Scientist: The target is a surface-adhesin protein E-like domain-containing protein from Paraburkholderia: MKKRIVLAMLVASAVAQAAEWQVVSLDATVNSAIEKTMLKRHGSHVLVWERRDYAKLQFTRQGDAYDEALMREDIDCANDTMKFLSMKMTAGGKEVSSVDQETPTMQIQPDSLAYSVERAVCTP

The starting nanobody, numbered sequentially along its chain, is: QVQLQESGGGLVQAGGSLRLSCAASGRTSDIDYMGWFRQAPGTEREFVAAINTEFLNTYYADSVKGRFTISIDKAKNTVYLQMNSLKPEDTAVYYCAAIIVNFWNGNYYYWGQGTQVTVSS

Backbone model:
């Protein structure tokens, strides 16, 4: 499902709640959204799912090409740092690569995609 | 900082061939991929082809597979696009791209100025 998430909210009666995506960055190069129902808060840390839909094809160093990524992130709201816990990359709706190994912790930079996620999850 | 200079565009009859070139200069050691994108009036820039600068594996859009070939001369930091069996729908401005892989913010793209390719029927 490129560029669009269709939520069947019209019949959301007493069943388990569907995923709820909030767009946190939307521009000509990338759409980024976070999943609102599965946020996990532990001290100053927030665990969040992010989905990115790229206008420009993305490549891994190993030679995989993808246009969408689903990432699990650990945001430290107190120190303005983050790391990816896992990443799944897809092309045309099919998984082409995945990484389950955590990245090193990185300082969140102003005006980055990570900064948009941090603002969305670290506000009261 | 990376600068890219394209050449080789022009007017060609359908069924004909052109070869595009793109020379990279500046901080070229960080470039992970070089490639080509194209844009026709009123459309978004679309992927055409890319080559990994270290391992030389190649990628093509479905619309050009079997007709276009990407190659690289690593000593000259120059990528080529051999375009055969050209069709009117290949008419576009072709942009060279240099791509630096980055997982944190998405890949960084450097663009050339573009070179016009016009395929007449």
């Amino acid at each position: 499902m490129k560029k669009r998430i269709v939520l069947a909210m019209l019949v959301a009666s007493a069943v388990a709640q569907a995923a709820e995506w909030q767009v946190v960055s939307l521009d000509a190069t990338v759409n980024s959204a976070i999943e609102k129902t599965m946020l996990k808060r532990h001290g100053s840390h927030v665990l969040v799912w992010e989905r990115r839909d790229y206008a420009k094809l993305q490549f891994t160093r190993q030679g995989d090409a993808y246009d969408e990524a689903l990432m699990r992130e650990d945001i430290d709201c107190a120190n303005d740092t983050m790391k990816f816990l896992s990443m799944k990359m897809t092309a045309g709706g099919k998984e082409v690569s995945s990484v389950d190994q955590e990245t090193p912790t990185m300082q969140i930079q102003p005006d980055s995609l990570a900064y948009s996620v941090e603002r969305a999850v670290c506000t009261p | 900082q990376v600068q890219l200079q394209e050449s080789g565009g022009g007017l060609v009859q359908a069924g004909g061939s052109l070869r595009l070139s793109c020379a990279a200069s500046g901080r070229t050691s960080d470039i992970d991929y070089m490639g080509w994108f194209r844009q026709a009036p009123g459309t978004e820039r679309e992927f055409v082809a890319a080559i990994n600068t270290e391992f030389l594996n190649t990628y093509y859009a479905d619309s050009v597979k079997g007709r276009f070939t990407i190659s690289i001369d690593k000593a000259k930091n120059t990528v080529y696009l051999q375009m055969n069996s050209l069709k009117p729908e290949d008419t576009a401005v072709y942009y060279c791209a240099a791509i630096i892989v980055n997982f944190w913010n998405g890949n960084y793209y450097y663009w050339g100025q573009g070179t016009q390719v016009t395929v007449s029927s």

Where does it sit?

Colleague: Against the target's strands and loops from R52 to Y66, and a neighboring hydrophobic patch including F84, M87 and M106. Every structure and binding outcome here is predicted, not measured.

Scientist: What does Y33→I + A50→F do, in CDR1 and CDR2?

Colleague: Predicted binding is weaker. Both still touch target F59, but position 33 loses its hydrogen bonds to the target's T60 and G63 backbone. Binder F47 and Y59 also leave F59, perhaps crowded out by the new phenylalanine.

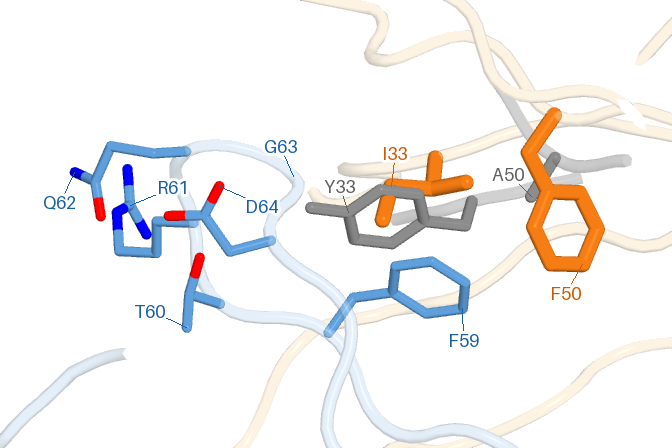
Y33→I + A50→F near target F59, T60 and G63, with old side chains gray, new ones orange and target residues blue. Throughout, dashed lines are the polar contacts of just the one model drawn; only those that persist from model to model count as bonds in the text.

Scientist: And W104→F + G106→V, in CDR3?

Colleague: The modelled interface deteriorates sharply, leaving no reliable pose. W104 normally covers target M82, F84, T103 and M106. G106 only grazes the target, but valine may restrict a backbone that needs glycine's freedom.

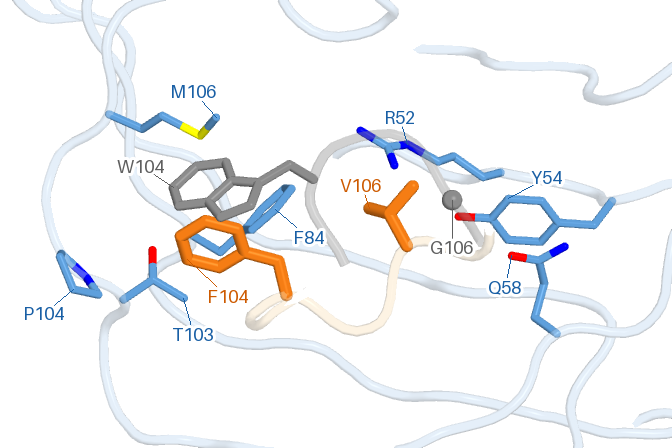
W104→F + G106→V overlaid on the earlier pose, near target R52, Q58 and F84.

Scientist: What about F103→P + W104→F?

Colleague: The predicted effect is strongly negative, and the placement is uncertain. Proline removes the ring lying against target M87 and could distort CDR3.

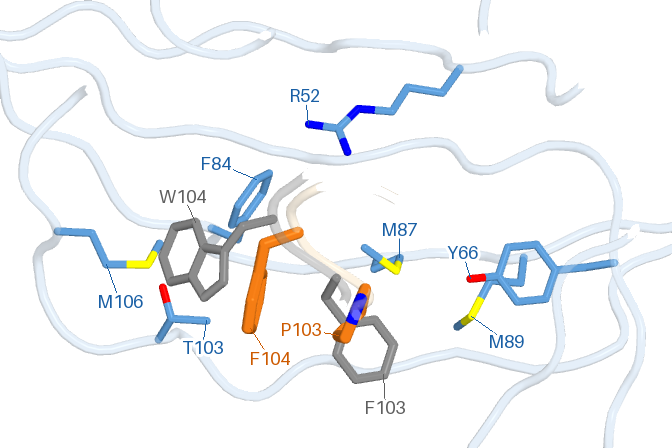
F103→P + W104→F beside target F84, M87 and M106.

Scientist: Then F103→L + W104→F?

Colleague: Predicted binding is essentially unchanged, so the starting nanobody remains the working design. L103 still meets target M87, while F104 retains F84, M106 and a backbone hydrogen bond to target R52. Since phenylalanine is tolerated here, proline and valine are the likelier problems in the previous two candidates.

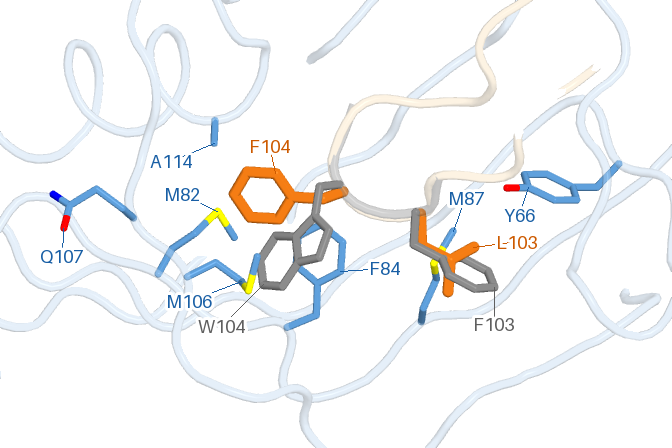
F103→L + W104→F near target F84, M87 and M106.

Scientist: How does Y33→N + N107→K fare?

Colleague: Predicted binding is much weaker, without a dependable pose. The tyrosine ring on target F59 is gone, as is CDR3's N107, which hydrogen-bonds to target Q58 and F59. Either loss could matter.

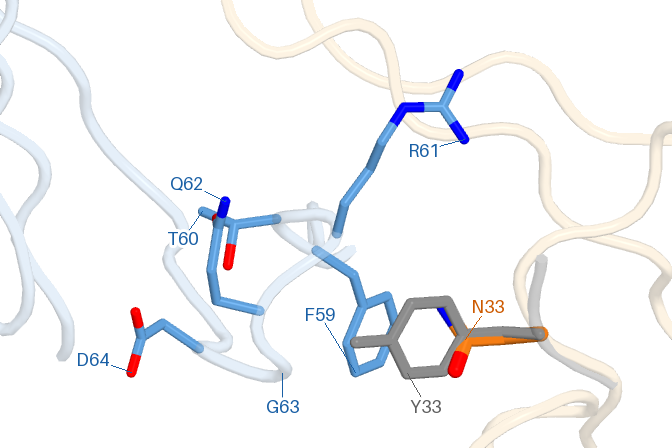
Y33→N overlaid on the earlier pose, beside target F59, T60 and G63.

Scientist: V101→M + Y109→D, both in CDR3?

Colleague: The modelled interface deteriorates badly, and no clear arrangement emerges. V101 nestles against target T60 and R61, where methionine may be too long. Aspartate cannot reproduce Y109's ring lying along target K56.

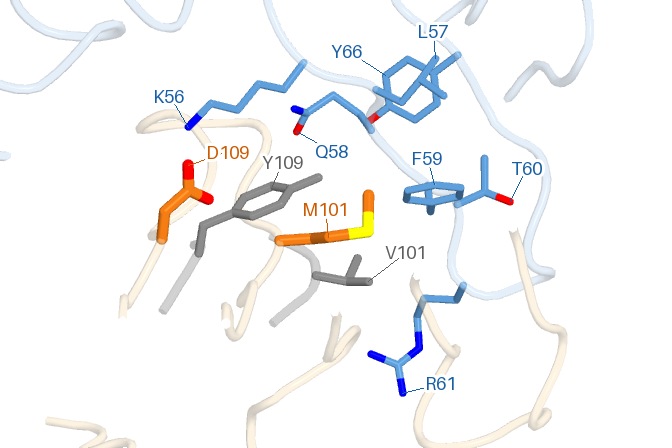
V101→M + Y109→D near target K56, T60 and R61.

Scientist: What happens with D32→Q + V101→Y?

Colleague: It has a large negative predicted effect, with the docking unresolved. Neutral glutamine cannot keep CDR1's salt bridge to target R61, and tyrosine adds bulk beside that same arginine.

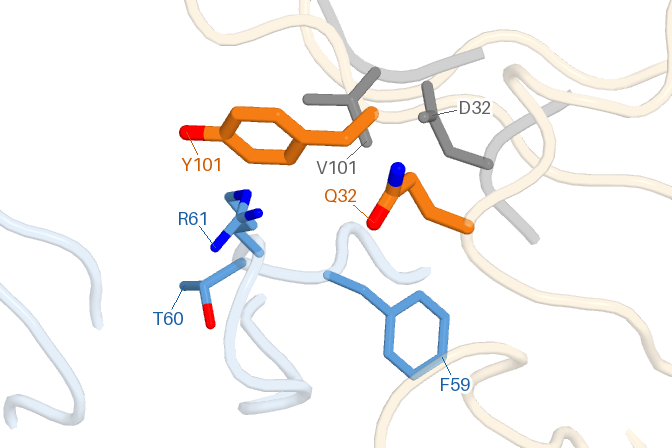
D32→Q + V101→Y beside target F59, T60 and R61.

Scientist: And S29→F + W104→Y?

Colleague: Predicted binding is stronger, and this becomes the working design. Position 29, in CDR1, has no consistent contact before or after. Y104 gives up target M82 and T103 but keeps R52, F84 and M106, while binder V101 gains target F59. These contacts don't clearly explain the gain.

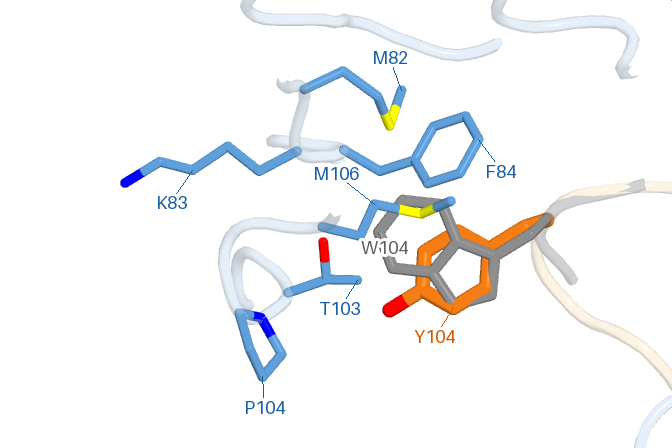
W104→Y near target M82, F84 and M106.

Scientist: From there, Y59→T + Y109→E?

Colleague: The modelled interface deteriorates severely, with no trustworthy pose. Two binder rings disappear: Y59 from target F59 and G63, and Y109 from target K56. An acid near that lysine seems insufficient compensation.

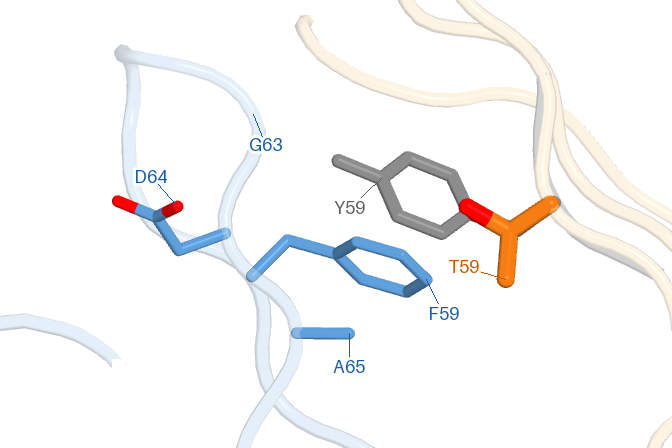
Y59→T overlaid on the earlier pose, near target F59, G63 and A65.

Scientist: What of V101→W + Y109→R?

Colleague: Predicted binding is far weaker, and the nanobody has no settled position. Tryptophan may overfill valine's niche among target F59, T60 and R61, while arginine brings positive charge toward target K56.

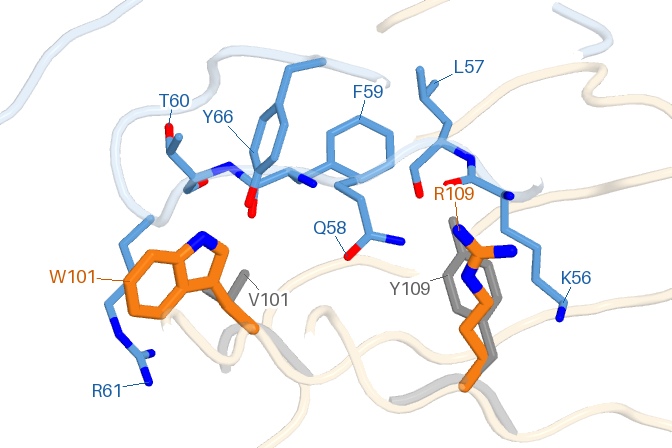
V101→W + Y109→R overlaid on the earlier pose, near target K56, F59 and R61.

Scientist: N105→H + Y109→E?

Colleague: The predicted effect is heavily negative, again without a convincing complex. CDR3's N105 only brushes the target, so suspicion falls on losing Y109's contact with target K56 and hydrogen bond to the target's L57 backbone.

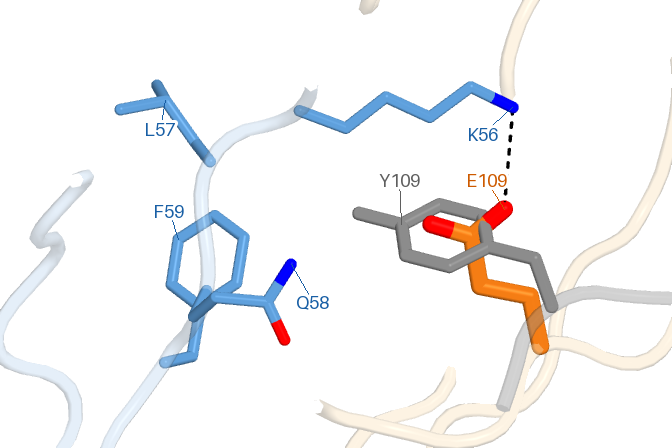
Y109→E beside target K56, L57 and Q58.

Scientist: How about Y59→L + F103→I?

Colleague: The modelled interface improves, and both mutations join the working design. Binder L59 still touches target F59, though the hydrogen bond to G63 goes. I103 keeps target M87 and trades F84 for T60. Aliphatic side chains appear to suit these greasy surfaces, but neither mutation can be credited alone.

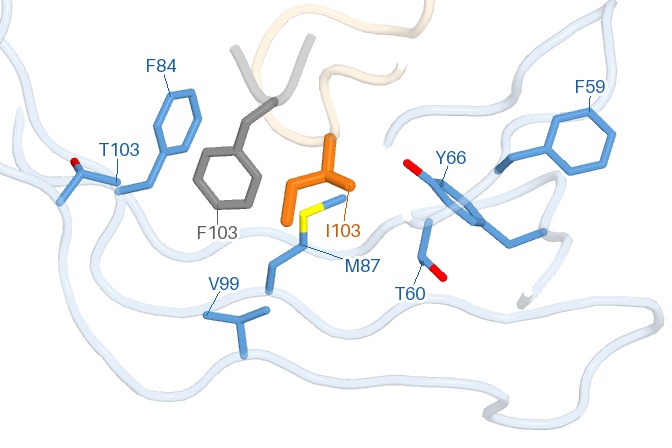
F103→I among target T60, F84 and M87.

Scientist: And Y33→K + L59→S?

Colleague: Predicted binding becomes much weaker, with no secure pose. Both original residues rest on target F59, and charged lysine and small, polar serine are probably poor covers for its ring.

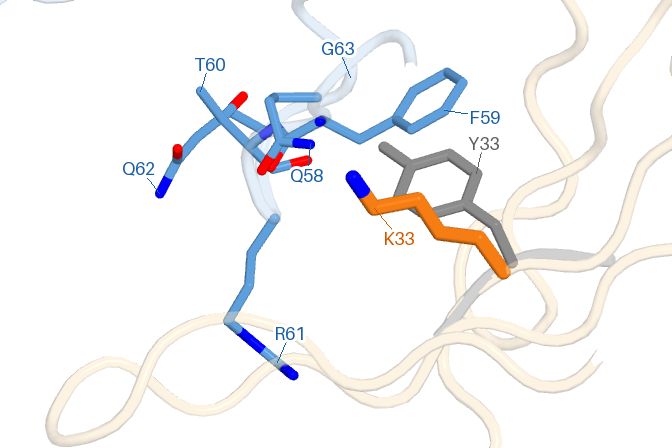
Y33→K overlaid on the earlier pose, near target F59, R61 and G63.

Scientist: What does Y33→V + N105→F give?

Colleague: The predicted effect is positive, making this the working design. V33 stays on target F59 without tyrosine's hydrogen bonds. Position 105, previously just skimming the target, now lays a ring on F84 and M106, plausibly burying more hydrophobic surface. Binder F55 and N57 gain target Q62, and I103 reaches target M89, although binder L59 and W111 lose their contacts.

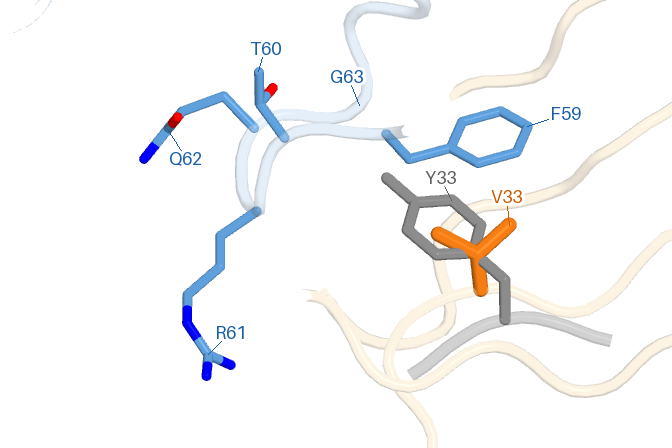
Y33→V beside target F59, T60 and Q62.

Scientist: Then I103→L + N107→Q?

Colleague: Predicted binding is far weaker. L103 keeps target M87 but exchanges M89 for T60 and Y66. Q107 gains a hydrogen bond to target Y66 while losing the backbone one to Q58. That could put CDR3 out of register, though the contacts hardly explain so large a drop.

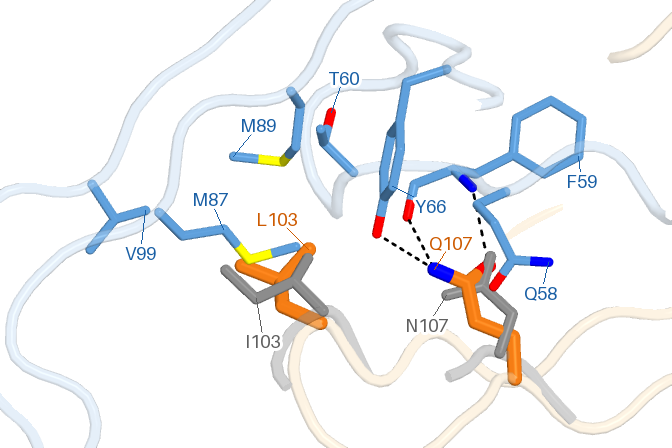
I103→L + N107→Q near target Q58, Y66, M87 and M89.

Scientist: What about Y104→F + Y109→F?

Colleague: The modelled interface deteriorates. F104 preserves the contacts with target R52, F84, M87 and T103. F109 still lies on target K56 but cannot hydrogen-bond to the L57 backbone, suggesting that hydroxyl matters, though both are removed together.

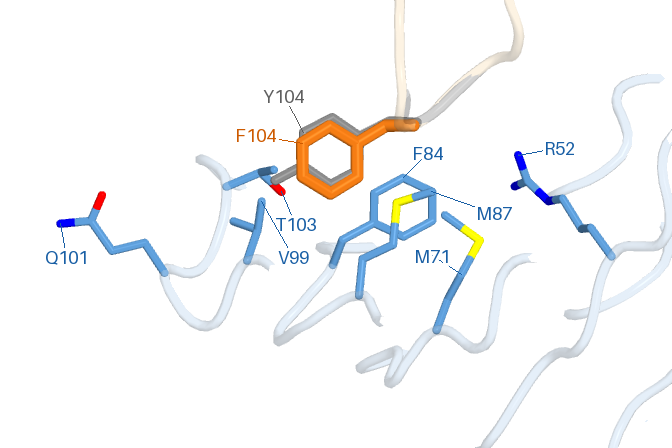
Y104→F near target R52, F84 and M87.

Scientist: I103→N + Y109→N?

Colleague: The predicted effect is sharply negative, and no pose is reliable. One polar amide replaces the isoleucine against target M87 and M89, and another the ring on target K56, probably undermining both contacts.

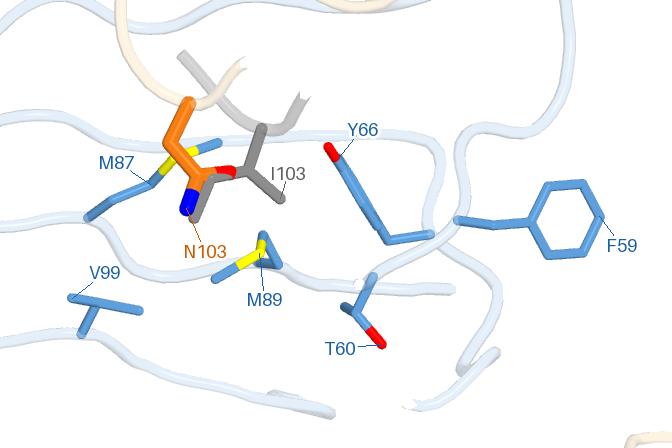
I103→N beside target Y66, M87 and M89.

Scientist: And N57→R + N107→Q?

Colleague: Predicted binding is weaker. R57, in CDR2, retains the hydrogen bond to the target's Q62 backbone. Q107 again gains target Y66 and loses the backbone bond to Q58, so the shorter asparagine seems the better fit.

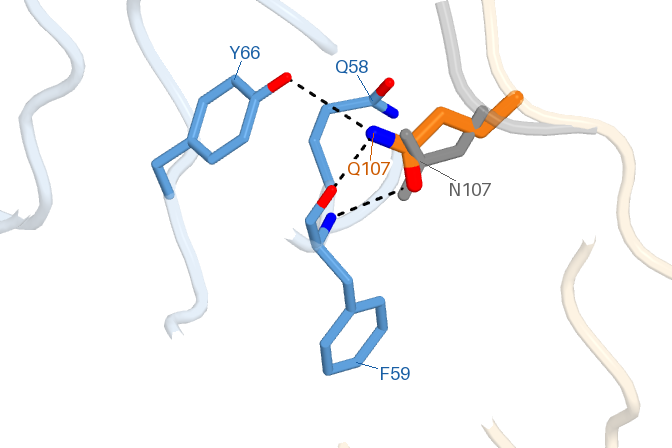
N107→Q beside target Q58, F59 and Y66.

Scientist: Which design comes out best overall?

Colleague: The one carrying S29→F + Y33→V + Y59→L + F103→I + W104→Y + N105→F. Its predicted binding is much stronger than the start's, and its interface is confidently modelled: QVQLQESGGGLVQAGGSLRLSCAASGRTFDIDVMGWFRQAPGTEREFVAAINTEFLNTLYADSVKGRFTISIDKAKNTVYLQMNSLKPEDTAVYYCAAIIVNIYFGNYYYWGQGTQVTVSS

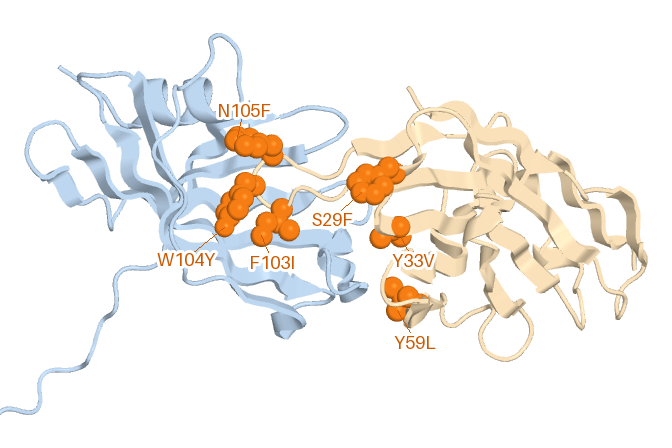
The final complex, target pale blue and binder pale orange, with side chains that differ from the start as orange spheres.

Scientist: So what does this target want from a binder?

Colleague: The predictions favor hydrophobic cover in two places. Target F59 takes compact binder residues: V33, A50, I99 and V101. The target's F84, M87, M89 and M106 take an aliphatic side chain at 103 and aromatics at 104 and 105.

Around these, they favor keeping the binder's polar anchors: acidic D32 for target R61, N107 for Q58 and F59, and Y109, with its ring on K56 and its hydroxyl available to L57.

They disfavor candidates with larger residues at 101, proline at 103, valine at 106, charged or small polar residues at 33 or 59, or replacements at 107 or 109. Because the mutations come in pairs, each individual preference remains an inference.